A proline in a loop of the target, carbon monoxide dehydrogenase from an unclassified Bradyrhizobium, was the landmark of this site. Around it lay nonpolar side chains, a helical tyrosine and several positively charged residues, and against this surface sat a three-helix minibinder of 69 residues. Every structure here was generated by a model, and every effect on binding was predicted from those structures rather than measured.

Target sequence: MKIHNEFSVPVQPAEAWTMLNDIPRVARCAPGAKLLEQSEDGTYAGTISVRLGPVLLNFKGKLIYKEVDEANHRVAAEASGSETKARGTAQANVVFALVSAPEGTRVLVDTDVQLAGSIAQYGRGAALIQNTAQVIMNEFARNFAAQLGPQDGAEGEAQDPAKPISGLKVLFHGVRNTIKG

Starting binder: SRAESIMEIMEIQLEKVENGDLDPEEALEDIRGGREDNRASGSDEEIERIMAFFHEKYEKIAAARRARA

Predicted structure:
């Protein structure tokens, strides 16, 4: 499954690049993530907790930056992990690239996620997976900006996805009828 | 929408619990956590109603299985 995310940071691309290649810093910005170990081959071991609706998934896995293109400010990374209650496995190929923007730097993130085992059935809920990834990315961006300090006031610009909304009342009535039958 | 997507996941999870492919006690643990997180995150009422409905379904299945043990 393919996911695209974008966020902005209020620093020039060279500074953003340095920060985004500091994997311990990146891990502190990711909600639910813990960095456990760095191997000499550049592999980082860690855990991440991801809530997918009511389901809390706890992964233990690895991350490595496979390709680092300094000239184009582009990274290709691989991540893989097993869910701790043996509900399945996940693998992700992540590409992020930095481009100059009026607000500083825009970060473009493309992720290809492969799920296997029992959790692969959640693929029917692809929109929830995509929305969850966007929420995680927005919180990452907020945490990342907070590390820059008070020099611009761009921190706290949350991409607040439109809140799930009173306009869904019609849908709830349909769900209630189906669920109660 | 987010509420629609959550409902689709919970329908899949319920089917797995009913088919024996997912432990109903595990589904209960997950949904209790999800409801607490929703309360901590602004208490979306539509999501809470969806979660409460499926929580009741999982409880009935879990109770029935405990009674057979």
């Amino acid at each position: 499954m393919k996911i695209h995310n974008e966020f902005s940071v209020p620093v020039q691309p060279a500074e953003a690049w340095t920060m985004l290649n500091d994997i311990p810093r990146v891990a502190r910005c990711a909600p639910g993530a813990k960095l456990l170990e760095q191997s000499e081959d550049g592999t980082y071991a860690g855990t991440i907790s991801v809530r997918l609706g009511p389901v809390l998934l706890n992964f233990k896995g690895k991350l490595i930056y496979k390709e680092v293109d300094e000239a184009n400010h582009r990274v290709a990374a691989e991540a893989s992990g097993s869910e701790t209650k043996a509900r399945g496995t996940a693998q992700a190929n992540v590409v992020f690239a930095l481009v100059s923007a009026p607000e500083g730097t825009r970060v473009l993130v493309d992720t290809d996620v492969q799920l296997a085992g029992s959790i692969a059935q959640y693929g029917r809920g692809a929109a929830l997976i995509q929305n969850t990834a966007q929420v995680i990315m927005n919180e990452f961006a907020r945490n990342f900006a907070a590390q820059l300090g008070p020099q611009d006031g761009a921190e706290g610009e949350a991409q607040d996805p439109a809140k799930p909304i009173s306009g869904l009342k019609v849908l709830f009535h349909g769900v209630r009828n189906t669920i109660k039958g | 929408s987010r509420a629609e997507s959550i409902m689709e996941i919970m329908e899949i999870q319920l089917e797995k619990v009913e088919n024996g492919d997912l432990d109903p006690e595990e589904a209960l643990e997950d949904i209790r956590g999800g409801r607490e997180d929703n309360r901590a995150s602004g208490s979306d009422e539509e999501i809470e109603r969806i979660m409460a409905f499926f929580h009741e379904k999982y409880e009935k299945i879990a109770a029935a299985r405990r009674a057979r043990a």

At the outset, the binder's Met10, Ile31 and Met51 gathered around that proline, Pro54. The binder's first helix laid Ile9 and Ile12 against target Tyr122, while on its second helix Asp30 and Asp37 formed salt bridges with target Arg87 and Arg51, respectively. All mutations were made in the binder.

## Candidate 1: position 34

Predicted binding deteriorated after the mutation of glycine 34 to histidine. This glycine, in the second helix, had only grazed target Arg51, Gly53 and Pro54. A ring may have crowded that loop in the starting arrangement, but the variant could not be placed reliably, and it was dropped.

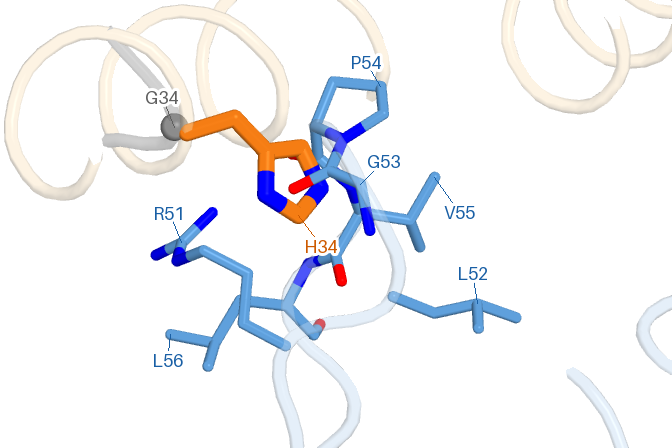
Glycine 34 to histidine is overlaid on the earlier pose, with the old residue gray, the new one orange and target Arg51 through Leu56 blue. Only one of the repeated predictions is pictured each time, with dashes for its possible hydrogen bonds; only those that persist from model to model count as bonds in the text.

## Candidate 2: positions 34 and 41

Glycine 34 to histidine and serine 41 to arginine, placed together in the running best, shifted computed binding unfavorably. Binder Ser41 had no lasting partner on the target, and the variant's pose was again uncertain. The arginine evidently did not rescue the histidine.

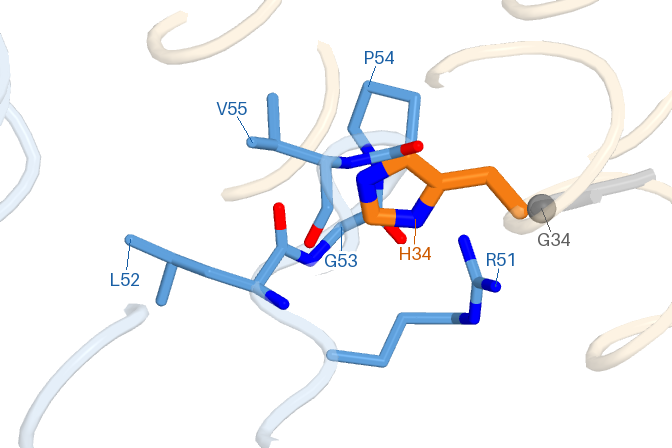
Glycine 34 to histidine is overlaid on the earlier pose beside target Arg51 through Val55.

## Candidate 3: position 8

The thing to know about glutamate 8 to tyrosine was that it left the predicted interaction about the same. The glutamate had only brushed target Arg124 and Gly125, so there was probably little to lose. No dependable pose emerged with the tyrosine, which was not kept.

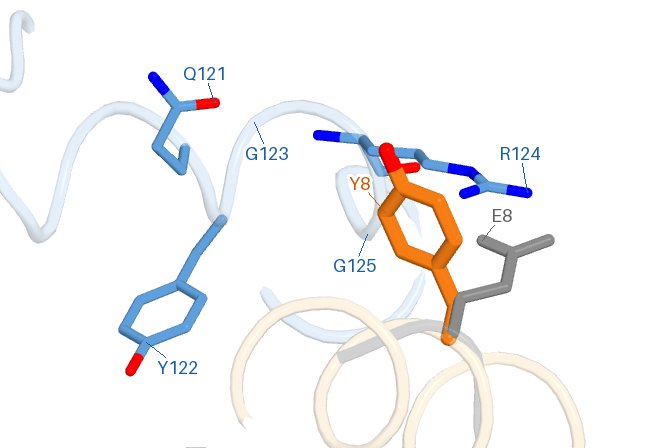
Glutamate 8 to tyrosine is overlaid on the earlier pose near target Gln121 through Gly125.

## Candidate 4: position 26

The glutamate 26 to arginine variant was expected to lose affinity. Binder Glu26 had rested against target Lys85, so reversing its charge plausibly introduced repulsion, although the variant gave no trustworthy pose in which to check.

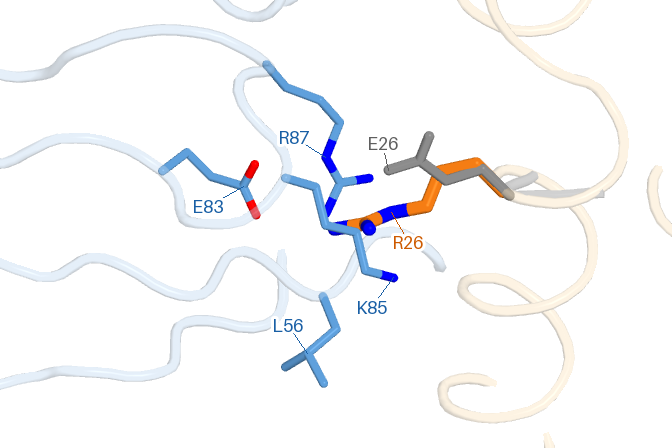
Glutamate 26 to arginine is overlaid on the earlier pose with target Leu56, Glu83, Lys85 and Arg87.

## Candidate 5: position 46

Modelled binding remained comparable after glutamate 46 to methionine. The binder shifted on the target, but neither side chain at this third-helix position made a persistent contact. The mutation was set aside.

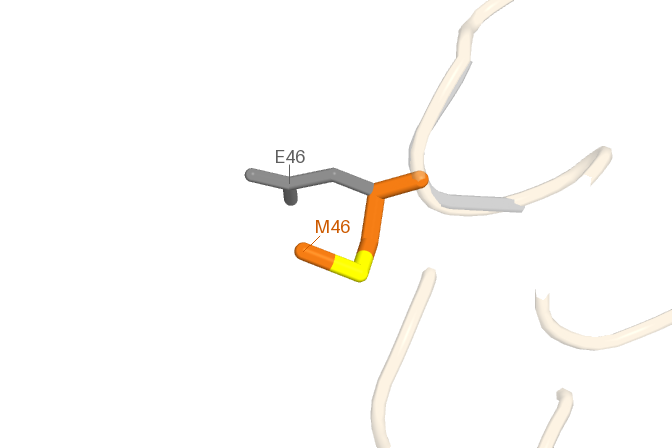
Glutamate 46 to methionine is shown in the new pose, with no target residue near enough to draw.

## Candidate 6: position 44

Aspartate 44 to phenylalanine left predicted binding roughly where it was. The aspartate sat in a binder loop with no regular hold on the target, and the phenylalanine variant could not be positioned with confidence. The starting design remained the running best.

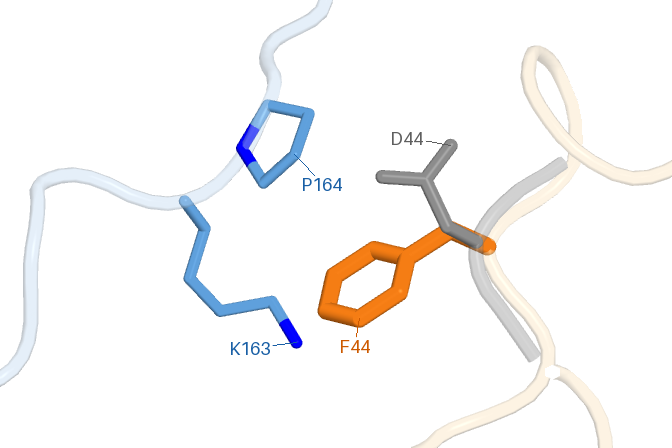
Aspartate 44 to phenylalanine is overlaid on the earlier pose near target Lys163 and Pro164.

## Candidate 7: positions 16 and 34

Lysine 16 to isoleucine, together with glycine 34 to histidine, strengthened the predicted interaction, and both were carried forward. Binder Lys16 had hydrogen-bonded to the backbone of target Ser118. The isoleucine instead nestled against Ser118 and Tyr122, whose ring is a natural partner for a branched hydrocarbon, while binder His34 leaned on target Pro54.

The whole binder moved as well. Its Glu15 gained a salt bridge to target Arg124, and its Asp21 a backbone-to-backbone hydrogen bond with target Arg87. Its Ile6 traded target Leu128 for Pro54, and its Asp37 lost the bridge to target Arg51. Since the histidine alone had been unfavorable, the isoleucine made the difference in its presence, perhaps by favoring a pose with room for the ring. The isoleucine was never tried by itself.

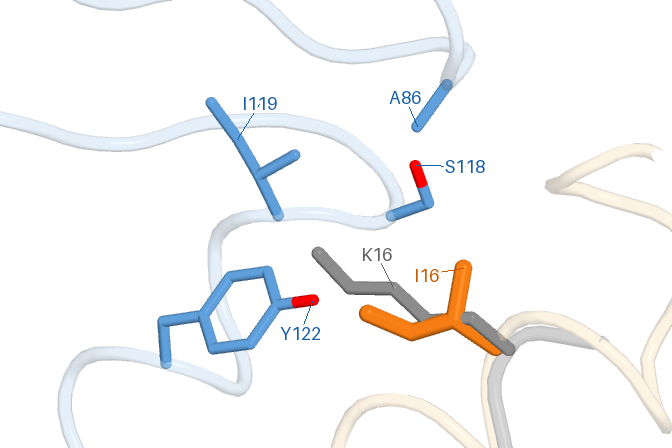
Lysine 16 to isoleucine is shown in the new pose with target Ala86, Ser118, Ile119 and Tyr122.

## Candidate 8: positions 15 and 41

The variant combining glutamate 15 to tyrosine with serine 41 to threonine was predicted to lose a great deal of affinity. In the running best, Glu15 paired with target Arg124, and Ser41 now touched target Phe172. Losing the salt bridge was a plausible cause, but the new pose was unresolved and neither mutation was tested separately.

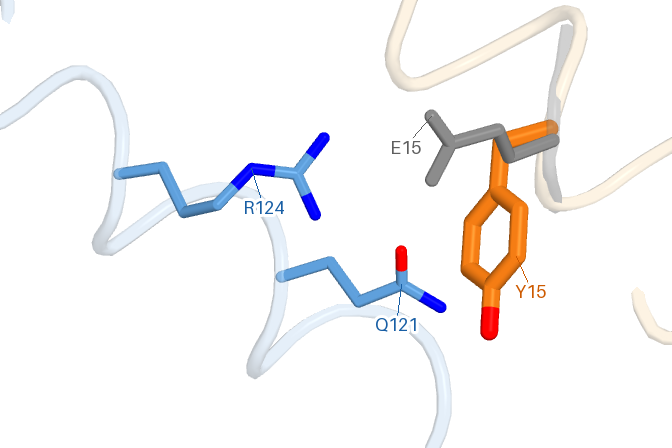
Glutamate 15 to tyrosine is overlaid on the earlier pose beside target Gln121 and Arg124.

## Candidate 9: position 30

Computed binding deteriorated sharply after aspartate 30 to serine. By this stage the aspartate's salt bridge was with target Lys85. A short, neutral hydroxyl cannot replace that charge pairing, which probably explained the loss, though the variant had no reliable pose.

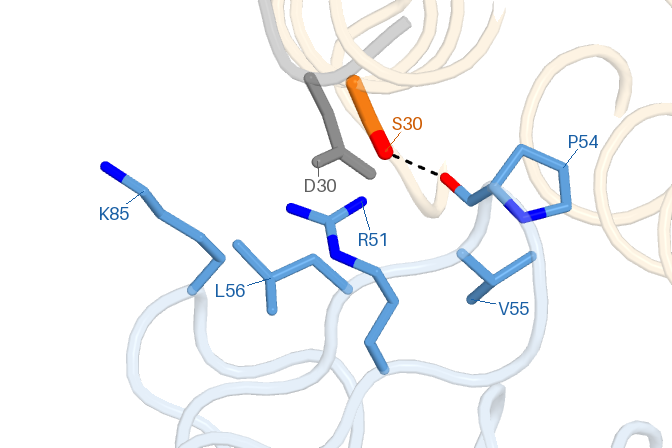
Aspartate 30 to serine is shown with target Arg51, Pro54, Val55, Leu56 and Lys85.

## Candidate 10: position 30

Aspartate 30 to tyrosine, placed in the running best, shifted predicted binding far in the unfavorable direction. The pose was uncertain here too. With both a small and a large neutral replacement faring badly, the simplest reading was that the negative charge facing target Lys85 mattered.

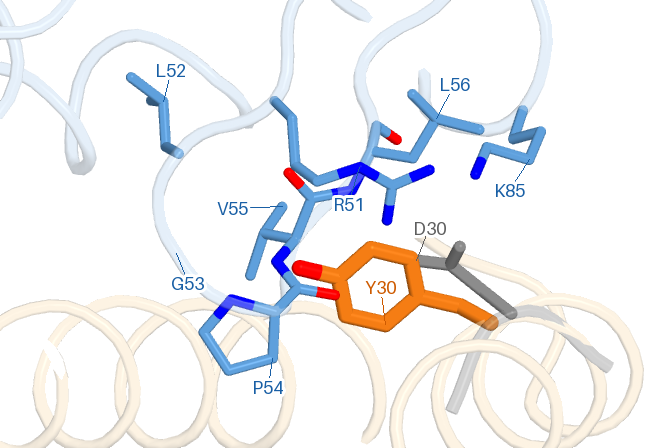
Aspartate 30 to tyrosine is overlaid on the earlier pose with target Arg51 through Leu56 and Lys85.

## Candidate 11: position 2

The thing to know about arginine 2 to glutamate was that it greatly strengthened the modelled interaction, and it joined the running best. The arginine had lain against target Ile179. With the glutamate the binder repositioned, bringing this side chain onto target Leu168 and its own Gln13 onto target Tyr122.

Glutamate generally stabilizes the first turn of a helix, and a more negative binder may have suited this basic site. No salt bridge appeared at the position, however, so the gain may have come through the altered pose.

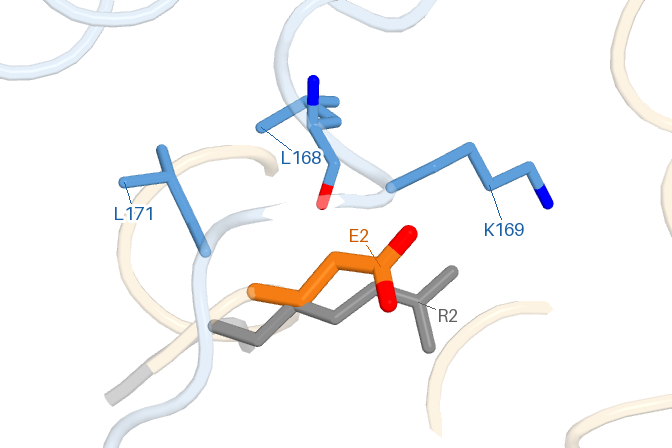
Arginine 2 to glutamate is shown in the new pose beside target Leu168, Lys169 and Leu171.

## Candidate 12: positions 1 and 50

The variant with serine 1 to aspartate and isoleucine 50 to tyrosine was expected to lose substantial affinity. Binder Ser1 had only skimmed target Phe172, the aspartate found no stable partner, and position 50 had none before or after. Elsewhere, binder Gln13 came away from target Tyr122. These small changes did not readily explain so large a loss, and neither mutation could be singled out.

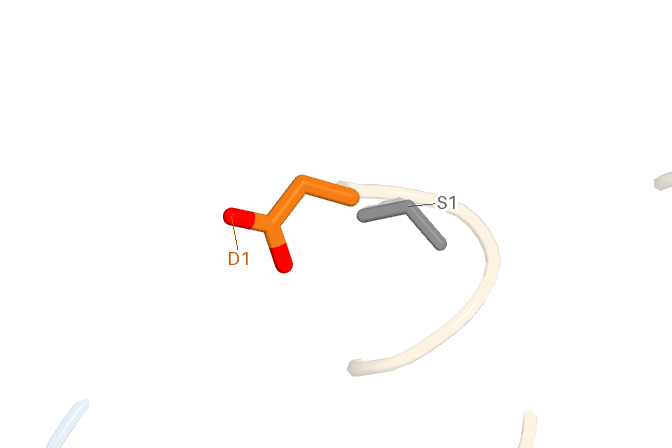
Serine 1 to aspartate is shown in the new pose, with no target residue within drawing range.

## Candidate 13: position 37

Predicted binding improved after aspartate 37 to arginine, which was kept. The aspartate no longer had a steady partner, whereas the arginine lay against target Arg51, and binder Asp30 gained contact with target Val55. This brought two positive charges close together. Arginines can stack their flat guanidinium groups and touch along their aliphatic stems, so the added packing may have outweighed the repulsion.

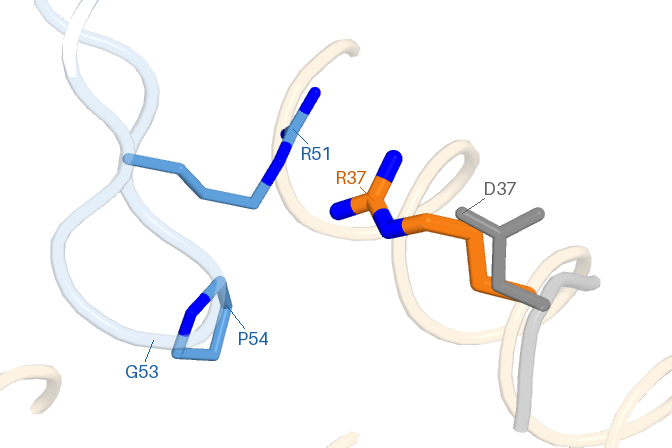
Aspartate 37 to arginine is shown with target Arg51, Gly53 and Pro54.

## Candidate 14: positions 6 and 55

Isoleucine 6 to valine and histidine 55 to arginine together produced a large unfavorable shift in computed binding. Binder Ile6 had spanned target Pro54 and Leu168, but the shorter valine reached only the proline. Binder Ile12 also lost touch with target Arg124, as did binder Gln13 with target Tyr122. Thinner packing along the first helix was a reasonable explanation. Neither side chain at binder position 55 engaged the target consistently, but an indirect effect there could not be excluded.

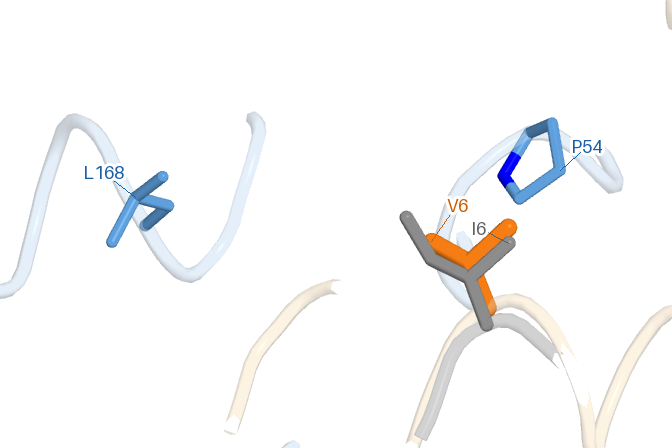
Isoleucine 6 to valine is shown with target Pro54 and Leu168.

## Candidate 15: position 37

Arginine 37 to alanine greatly weakened the predicted interaction and was not kept. The methyl group did not maintain the contact with target Arg51, the pose moved, and binder Asp30 slipped off target Val55. This supported the idea that arginine's reach was useful, although the contacts did not explain why the loss exceeded the earlier gain over aspartate.

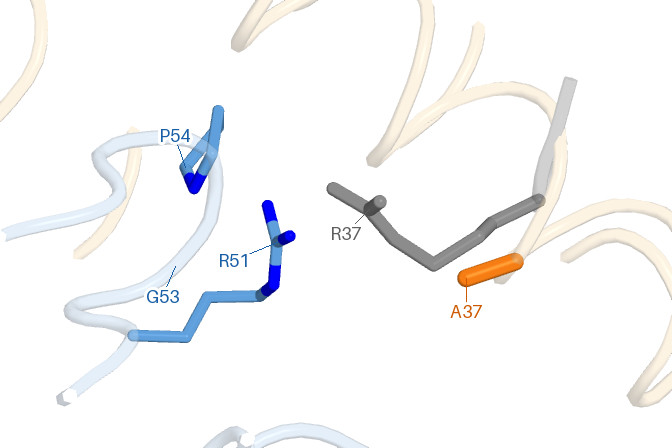
Arginine 37 to alanine is shown with target Arg51, Gly53 and Pro54.

## The overall best

Candidate 13 was the best design, carrying arginine 2 to glutamate, lysine 16 to isoleucine, glycine 34 to histidine and aspartate 37 to arginine. It was predicted to bind far better than the starting design, and its interface was modelled with confidence.

Final binder: SEAESIMEIMEIQLEIVENGDLDPEEALEDIRGHRERNRASGSDEEIERIMAFFHEKYEKIAAARRARA

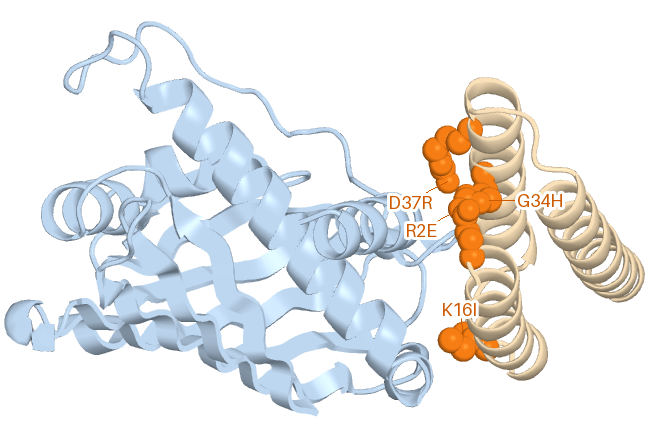
The final complex is shown with the target pale blue, the binder pale orange and the side chains that differ from the start as orange spheres.

## What the target wanted

The predictions favored a nonpolar core built around target Pro54 and Tyr122. The binder's Ile6, Met10, His34 and Met51 surrounded the proline, while its Ile9, Ile12 and Ile16, joined by Gln13, covered the tyrosine. Histidine at binder position 34 was favored only in company with isoleucine at 16.

Around that core, the favored design set acids against the target's basic residues: binder Glu15 with target Arg124, binder Asp21 with target Arg87, and binder Glu26 and Asp30 with target Lys85. Glutamate was also much preferred to arginine at binder position 2. Position 37 was the exception, where in the final pose a long arginine alongside target Arg51 did better than aspartate or alanine.

The predictions argued against reversing the binder's charge at 26, removing it at 30 or truncating the arginine at 37. Less certainly, because the evidence came from paired mutations, they also discouraged shortening the binder's Ile6 or replacing its Glu15.